Scientist: A glutamate on one helix of our target, a TlpA family protein disulfide reductase from Carboxylicivirga, faces both a lysine and another glutamate on a nanobody binder.

The target sequence is: MLAQEVENITISQLKERVAAGADTLYVINFWATWCHPCVEELPIFESDEVQQLGSNLKVLLVSLDFKSQKEKQLLPFLSKRQIKPEVVLLDERNPNEWIDKIDATWSGAIPATVVYHQKKKAFHEGEMDVPSLLELISNVQ

The starting nanobody is: EVQLVESGGGLVQAGESLRLSCAASGSISKIYYRGWYRQPPGKQREGVAAIYIGDKIGYAESVKGRFAISKANAKNTVYLQMNSLRPEDTAVYYCKVVSKRGEYWGQGTQVTVSS

Folding the sequences together gives this model.
């Protein structure tokens, strides 16, 4: 059984990827395998309502699991749950330095979701459902 | 309270067209999503077409070029024009609306396409 490859990524690299995406709507979710509400909400990012946007939408699941636990915890979790959206592992050392780069109102608590479309951004801290995710997306349209 | 009522289903021959309508009654808050789903016999329900707030439209690959979704805001109605119908399009078709207040489904309308 092939394990999903998980890239390590910095916030700067994440922003570069968004900037290169032209008209792509990015749905970026911050989560961890140890975060129960994060795991419970994961299916909304694969919902029909989100996926019907097709290639114009990119879901990126940014894991805050410790880098040292990638092989023993993150990768087995992804395989067992058959997580389909792209997962990357956050490679940042100091939360106080990068959290504000996402949104000044963010406390750092997960789950948290930021959406980007062109030059617009919308951010939500906390668990979501399909209606609230669609509302967040509507704010960058 | 919002109720969604589909109409326009029926039995047709392959190659023919049908137009489905989904009319909403009652008070609807801000609408984020209007969509059509279908459930073929013995299979899972699948998304067919959607209009999002901002009028962005999406289609399933199996219906692109044959089906067209549209809306009439003054009538609180969403339509699905289904052209060049095939037997594999046979399904119960459902309308879905997602608004700030929640998700709403219609009861479904049967579409049967014979060869």
């Amino acid at each position: 059984m092939l394990a999903q490859e998980v890239e390590n990524i910095t916030i700067s690299q994440l922003k570069e990827r968004v900037a290169a995406g032209a008209d792509t709507l990015y749905v970026i979710n911050f989560w961890a395998t140890w975060c129960h509400p994060c795991v419970e909400e994961l299916p909304i990012f694969e919902s029909d309502e989100v996926q019907q946007l097709g290639s114009n939408l990119k879901v990126l699941l940014v894991s805050l699991d410790f880098k040292s636990q990638k092989e023993k915890q993150l990768l087995p979790f992804l395989s067992k749950r058959q997580i389909k959206p792209e997962v990357v592992l956050l490679d940042e050392r100091n939360p106080n330095e990068w959290i504000d780069k996402i949104d000044a109102t963010w406390s750092g608590a997960i789950p948290a979701t930021v959406v980007y479309h062109q030059k617009k951004k919308a951010f939500h801290e906390g668990e979501m459902d399909v209606p609230s995710l669609l509302e967040l997306i509507s704010n960058v349209q | 309270e919002v109720q969604l009522v589909e109409s326009g289903g029926g039995l047709v021959q392959a190659g023919e067209s049908l137009r489905l309508s989904c009319a909403a009654s009652g008070s609807i808050s801000k609408i984020y999503y209007r969509g059509w789903y279908r459930q073929p016999p013995g299979k899972q329900r699948e998304g067919v077409a959607a209009i999002y707030i901002g009028d962005k439209i999406g289609y399933a690959e199996s219906v692109k070029g044959r089906f067209a979704i549209s809306k009439a805001n003054a009538k609180n109605t969403v339509y699905l024009q289904m052209n060049s119908l095939r037997p594999e399009d046979t399904a119960v078709y459902y309308c879905k609306v997602v608004s700030k207040r929640g998700e709403y489904w219609g009861q479904g309308t049967q579409v049967t396409v014979s060869s």

Numbering runs sequentially along each chain, not by an antibody scheme. What surrounds that glutamate?

Colleague: It is target Glu49, on a helical stretch with Asp48, Gln52 and Leu53. Another contributes Val130, Pro131, Leu134, Glu135 and Ser138. Every structure and binding outcome here comes from computational prediction, not measurement. Each mutant is built on and compared with the best design so far, the reference.

Scientist: Take methionine in place of binder Arg34, which has no lasting target contact, and alanine in place of Ser99, which grazes target Pro131. True or false: this would outperform the start.

Colleague: True, it is predicted to, and becomes the reference. Neither position gains a contact. Elsewhere, binder Tyr37 gains a hydrogen bond to target Gln52 and binder Val98 meets Glu49, while binder Lys100 loses its salt bridge to Glu135. No clear cause emerges.

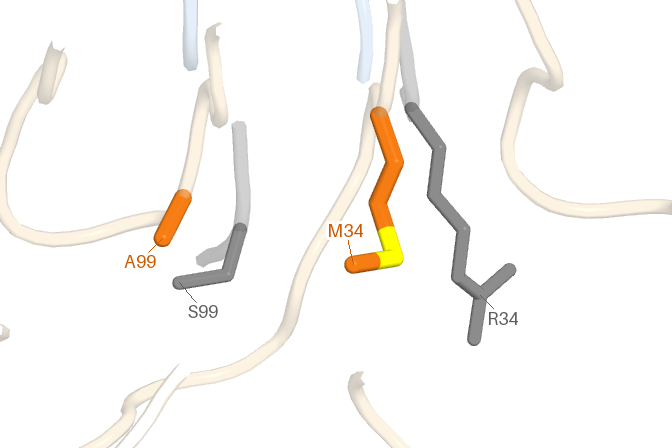
Methionine replaces Arg34 and alanine replaces Ser99, with old side chains gray, new ones orange and target residues, none close enough here, blue. Throughout, dashed lines are the polar contacts of just the one model drawn; only those that persist from model to model count as bonds in the text.

Scientist: Binder Tyr33, in CDR1, lies against target Glu49 and hydrogen-bonds to Gln52. Binder Tyr52, in CDR2, touches both, plus Leu53 and Leu134, and hydrogen-bonds to the target backbone. Would glutamine in place of Tyr33 and phenylalanine in place of Tyr52 make the binder better?

Colleague: Probably not; it looks far worse, with no reliable bound arrangement predicted. Either substitution could be responsible.

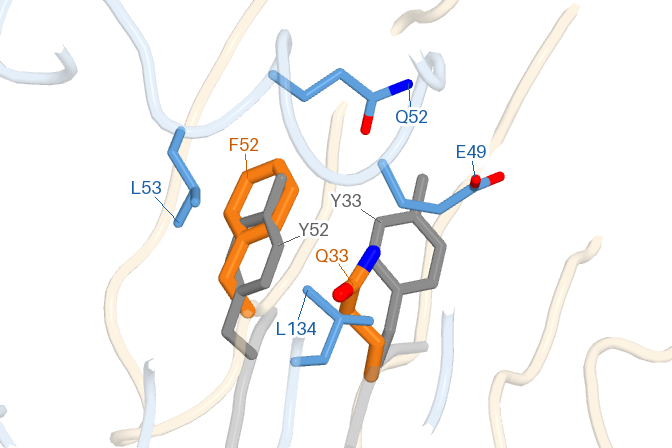
Glutamine at 33 and phenylalanine at 52 are overlaid on the reference pose beside target Glu49, Gln52, Leu53 and Leu134.

Scientist: What is the expected affinity change with valine in place of that same Tyr52, and glutamate in place of Lys56, which rests on target Leu53?

Colleague: A large predicted decrease, without a dependable pose. Valine may be too short to reach the leucines, or added negative charge may suit this acidic site poorly.

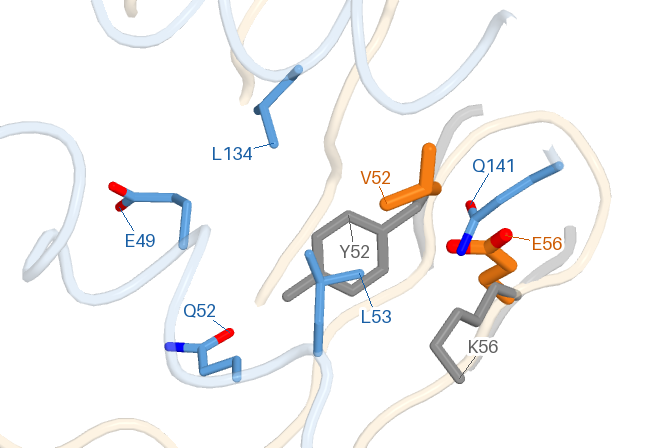
Valine at 52 and glutamate at 56 are overlaid on the reference pose near target Glu49, Gln52, Leu53 and Leu134.

Scientist: Binder Tyr32, in CDR1, covers target Leu134 and Glu135, hydrogen-bonding to the latter. Would phenylalanine in its place strengthen the grip?

Colleague: No, predicted binding stays roughly where it was, so the reference stands. The ring keeps its packing without the hydrogen bond, suggesting the hydroxyl is dispensable. The Lys100 salt bridge returns, while the recent Tyr37 and Val98 gains disappear.

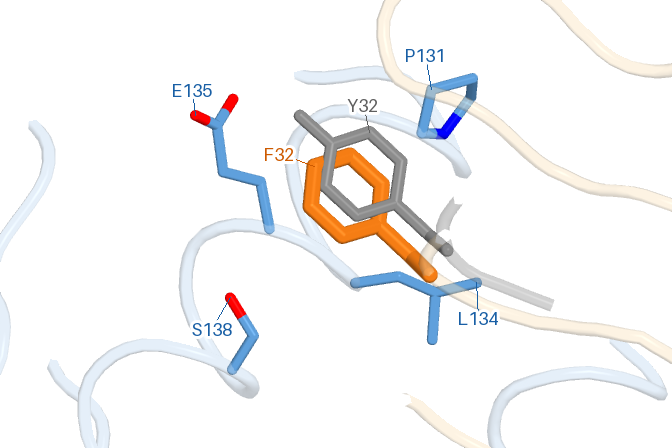
Phenylalanine replaces Tyr32 beside target Leu134 and Glu135.

Scientist: True or false: histidine in place of Tyr33, the partner of target Glu49 and Gln52, would outperform the reference.

Colleague: False, it is predicted to do far worse, with no convincing placement. The smaller, more polar ring probably cannot reproduce tyrosine's packing and reach.

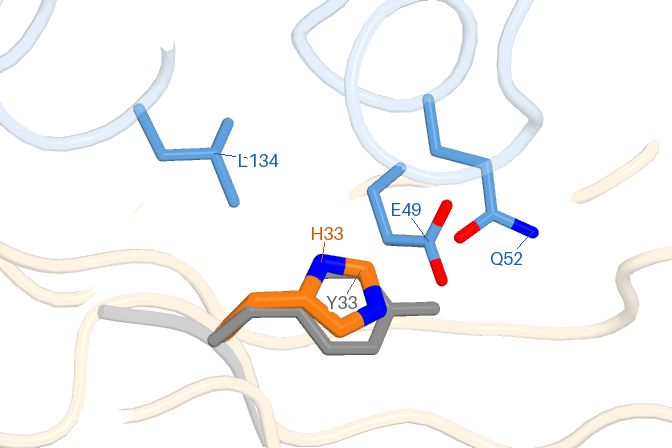
Histidine replaces Tyr33 near target Glu49, Gln52 and Leu134.

Scientist: Binder Glu103, in CDR3, sits near the like charge of target Glu49. Would methionine in its place make the binder better?

Colleague: Probably not; the prediction is worse. Methionine settles against target Val130 and Pro131, while binder Tyr37 loses its bond to Gln52. Less repulsion and more packing ought to help, so the contacts explain this poorly.

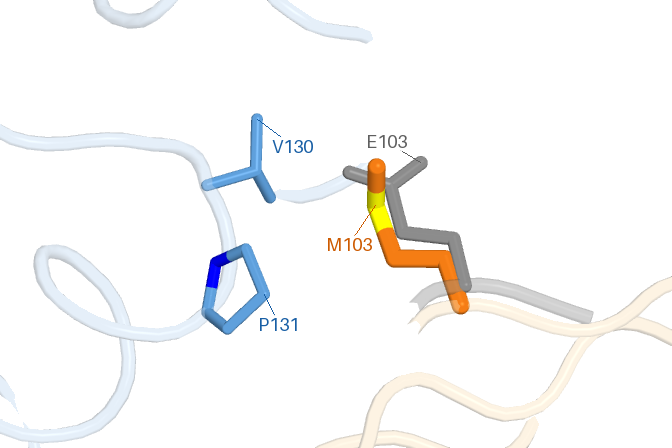
Methionine replaces Glu103 beside target Val130 and Pro131.

Scientist: What affinity change is expected from isoleucine in place of that Glu103, plus leucine in place of Ala50, which only brushes target Gln52?

Colleague: A large computed decrease, leaving the pose uncertain. Leucine might crowd the interface, and losing the glutamate may cost something too.

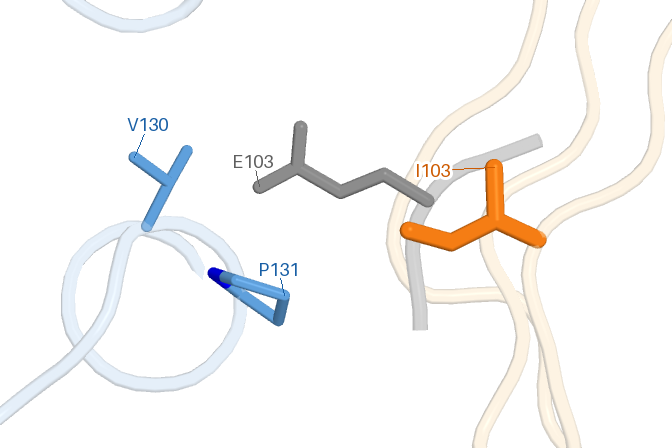
Isoleucine replaces Glu103 near target Val130 and Pro131.

Scientist: Binder Tyr32 rests on target Leu134 and Glu135, and Tyr33 on Glu49 and Gln52. Would glycine in place of Tyr32 and phenylalanine in place of Tyr33 strengthen the grip?

Colleague: No, the modelled grip is far weaker, and no trustworthy pose emerges. Glycine removes a ring and may loosen CDR1, while phenylalanine cannot hydrogen-bond to Gln52 through its side chain. Either could matter.

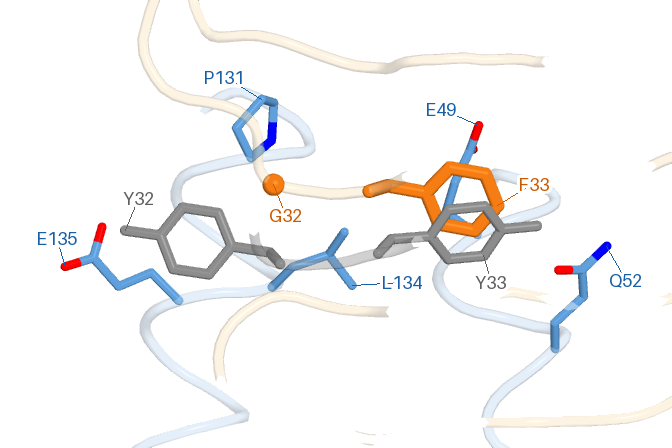
Glycine at 32 and phenylalanine at 33 appear with target Glu49, Gln52, Leu134 and Glu135.

Scientist: True or false: phenylalanine in place of Tyr33, now with glycine in place of Lys56, the neighbour of target Leu53, would beat the reference.

Colleague: False, it falls far behind in the prediction. Phenylalanine keeps Glu49 but loses Gln52, and glycine makes no stable contact, although binder Ile53 now leans on target Ser138. The missing hydroxyl is a plausible cause, but it isn't isolated.

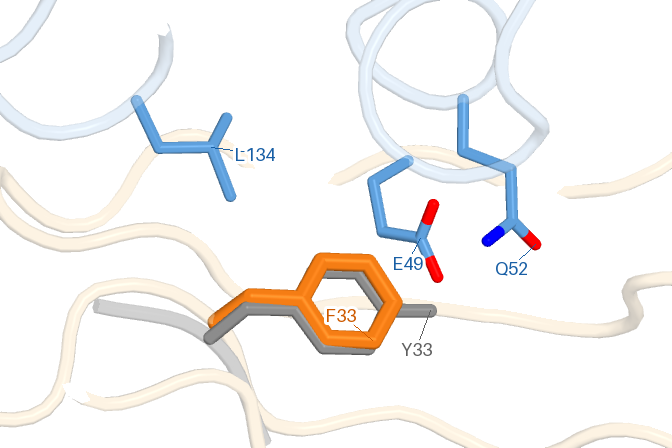
Phenylalanine replaces Tyr33 near target Glu49, Gln52 and Leu134.

Scientist: Binder Ala50 and Ile53 only skim target Gln52 and Ser138, respectively. Would leucine in place of Ala50 and glutamine in place of Ile53 improve things?

Colleague: Probably not; predicted binding is worse. Leucine meets Glu49 and glutamine hydrogen-bonds to Ser138, but the nanobody shifts. Its Lys30 pairs with target Glu135, and its Tyr33 bonds to Glu49 and reaches Val130, while its Tyr32 loses Leu134 and Glu135. That loss may outweigh the gains.

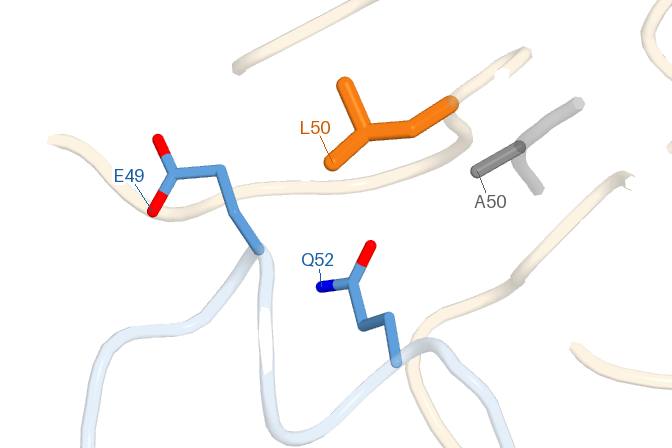
Leucine replaces Ala50 beside target Glu49 and Gln52.

Scientist: What is the expected affinity change with phenylalanine in place of Tyr52, which bonds to the target backbone, and valine in place of Glu103, near target Glu49?

Colleague: A large predicted decrease, with no credible docking. Both positions lose polar groups, and this mutant cannot separate their effects.

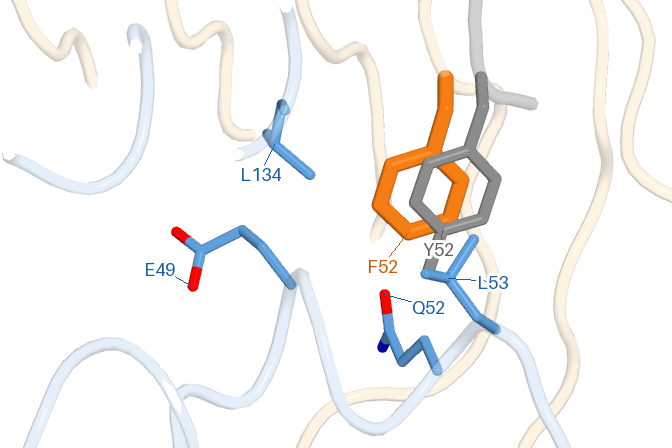
Phenylalanine replaces Tyr52 near target Glu49, Gln52, Leu53 and Leu134.

Scientist: Would phenylalanine in place of Tyr52 alone, removing those bonds to the backbone of target Glu49 and Leu53, strengthen the grip?

Colleague: Yes, it strengthens predicted binding, and this becomes the reference. The ring still contacts Glu49, Gln52, Leu53 and Leu134. Binder Lys100 regains its salt bridge, while Tyr37 lets go of Gln52 and Val98 of Glu49. Perhaps burying a hydroxyl beside the leucines costs more than its bonds repay. This also points to glutamine at 33 and valine at 103 as the liabilities in the earlier pairings.

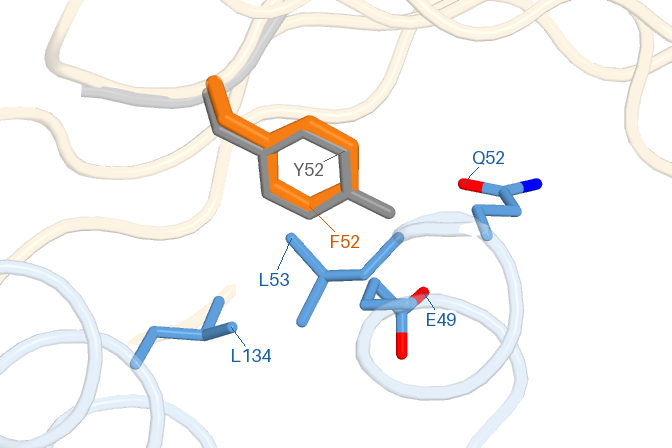
Phenylalanine stands in for Tyr52 beside target Glu49, Gln52, Leu53 and Leu134.

Scientist: Binder Glu103, still near target Glu49, now touches Pro131. True or false: phenylalanine in its place would outperform the new reference.

Colleague: False, it is predicted to be far worse, with no settled pose. Every hydrophobic replacement so far accompanies a loss, so this position may need a polar or charged group.

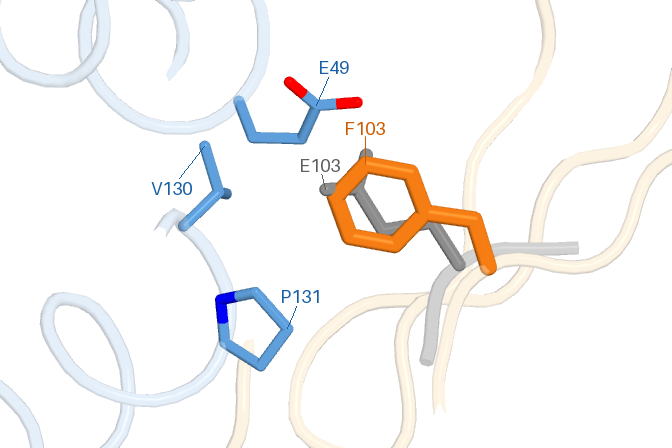
Phenylalanine replaces Glu103 near target Glu49, Val130 and Pro131.

Scientist: Consider phenylalanine in place of Tyr32, over target Leu134 and Glu135, with serine in place of Gly54, which has no regular target partner. Would that make the binder better?

Colleague: Probably, yes; it is predicted to be far better and becomes the reference. Phenylalanine keeps the packing and serine reaches target Gln141. Binder Tyr33, Ala50 and Val98 gain packing against Leu134, Gln52 and Val130, respectively, suggesting a snugger fit overall. Phenylalanine alone makes little difference in an earlier reference, so serine or the combination may be responsible.

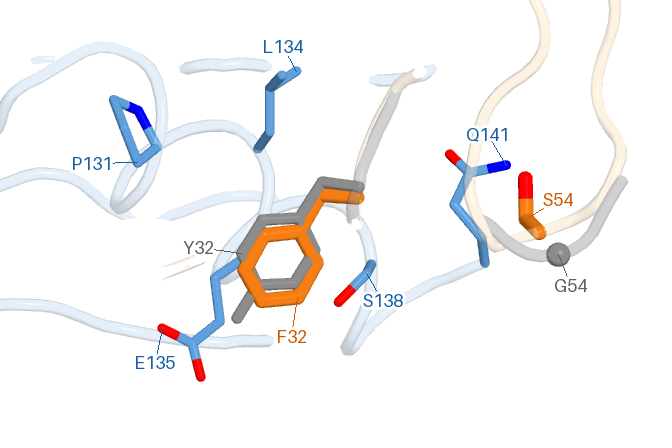
Phenylalanine at 32 and serine at 54 appear with target Leu134, Glu135, Ser138 and Gln141.

Scientist: Binder Lys96, in CDR3, lies against target Glu49 and forms a salt bridge with it. What affinity change is expected with valine in its place?

Colleague: A large computed decrease, and no reliable placement. Short, neutral valine cannot make that bridge, and probably leaves target Glu49 and binder Glu103 without a balancing charge.

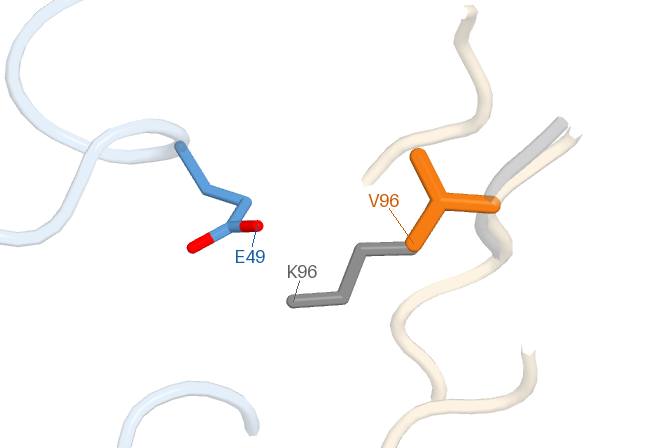
Valine in place of Lys96 is overlaid on the reference pose beside target Glu49.

Scientist: Would lysine in place of Tyr33, now touching target Glu49, Gln52 and Leu134, strengthen the grip?

Colleague: No, it greatly weakens the predicted grip, and the pose is unresolved. A positive charge near Glu49 apparently cannot stand in for a flat ring tipped with a hydroxyl.

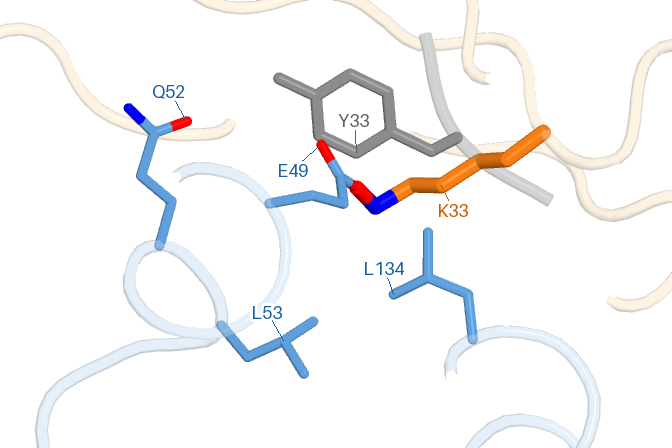
Lysine replaces Tyr33 near target Glu49, Gln52, Leu53 and Leu134.

Scientist: Binder Ser54 touches target Gln141, and binder Glu103 touches Pro131. True or false: lysine in place of Ser54 with leucine in place of Glu103 would outperform the reference.

Colleague: False, the prediction is far worse, with no well-defined complex. That fits the other losses at 103, though the long lysine might also fit badly.

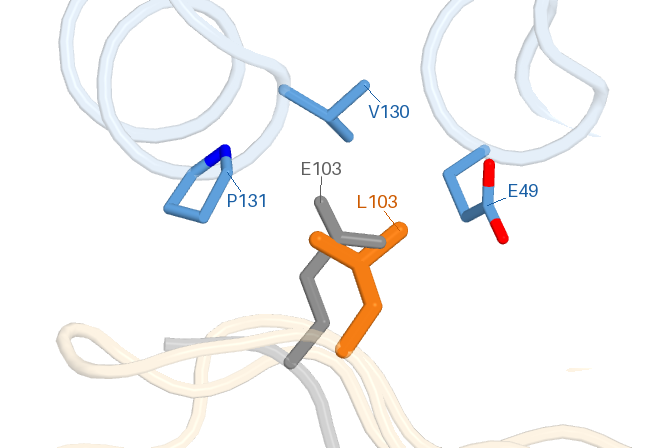
Leucine replaces Glu103 near target Glu49, Val130 and Pro131.

Scientist: Would leucine in place of Phe32, which covers target Leu134 and Glu135, and histidine in place of Tyr33, which bonds to Gln52, make the binder better?

Colleague: Probably not; it is modelled as far worse, without a convincing pose. Histidine alone is damaging in an earlier reference, so leucine's share is unclear.

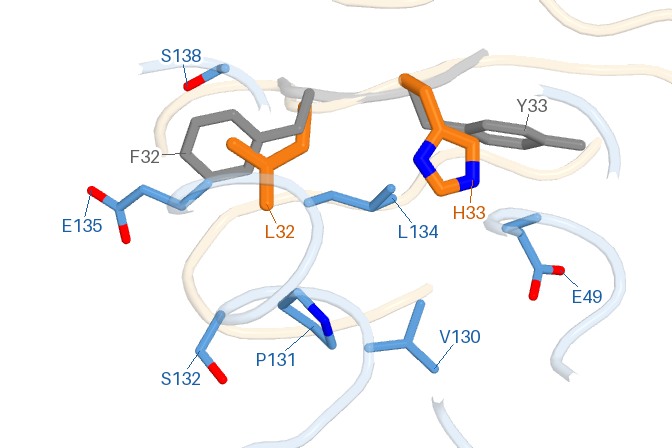
Leucine at 32 and histidine at 33 are overlaid on the reference pose near target Glu49, Pro131, Leu134 and Glu135.

Scientist: Which design comes out best overall?

Colleague: The one carrying Phe32, Met34, Phe52, Ser54 and Ala99. It is predicted to bind far better than the start, with a confidently modelled interface.

Its sequence is: EVQLVESGGGLVQAGESLRLSCAASGSISKIFYMGWYRQPPGKQREGVAAIFISDKIGYAESVKGRFAISKANAKNTVYLQMNSLRPEDTAVYYCKVVAKRGEYWGQGTQVTVSS

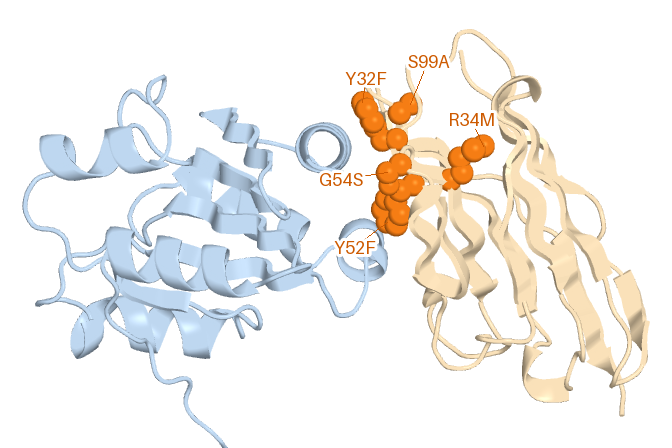
The final complex shows the target in pale blue and the binder in pale orange, with side chains that differ from the start as orange spheres.

Scientist: So what does this target want from a binder?

Colleague: The predictions favor polar anchors beside hydrophobic packing. Keep binder Lys96 to pair with target Glu49, and Tyr33 to lie against Glu49 and Leu134 while hydrogen-bonding to Gln52. Use aromatic rings at binder position 52, against target Leu53 and Leu134, and at 32, against Leu134 and Glu135. Phenylalanine is preferred at 52 and sufficient at 32, and a small serine at 54 may help by reaching Gln141. Binder Tyr37, Val98 and Lys100 also line the interface, though no mutant tests them.

The predictions argue against replacing Tyr33, removing the charge at 96, or making Glu103 hydrophobic, however awkward its charge looks. Bulk at 50 and loss of Lys56 also look risky, but that evidence comes only from paired substitutions.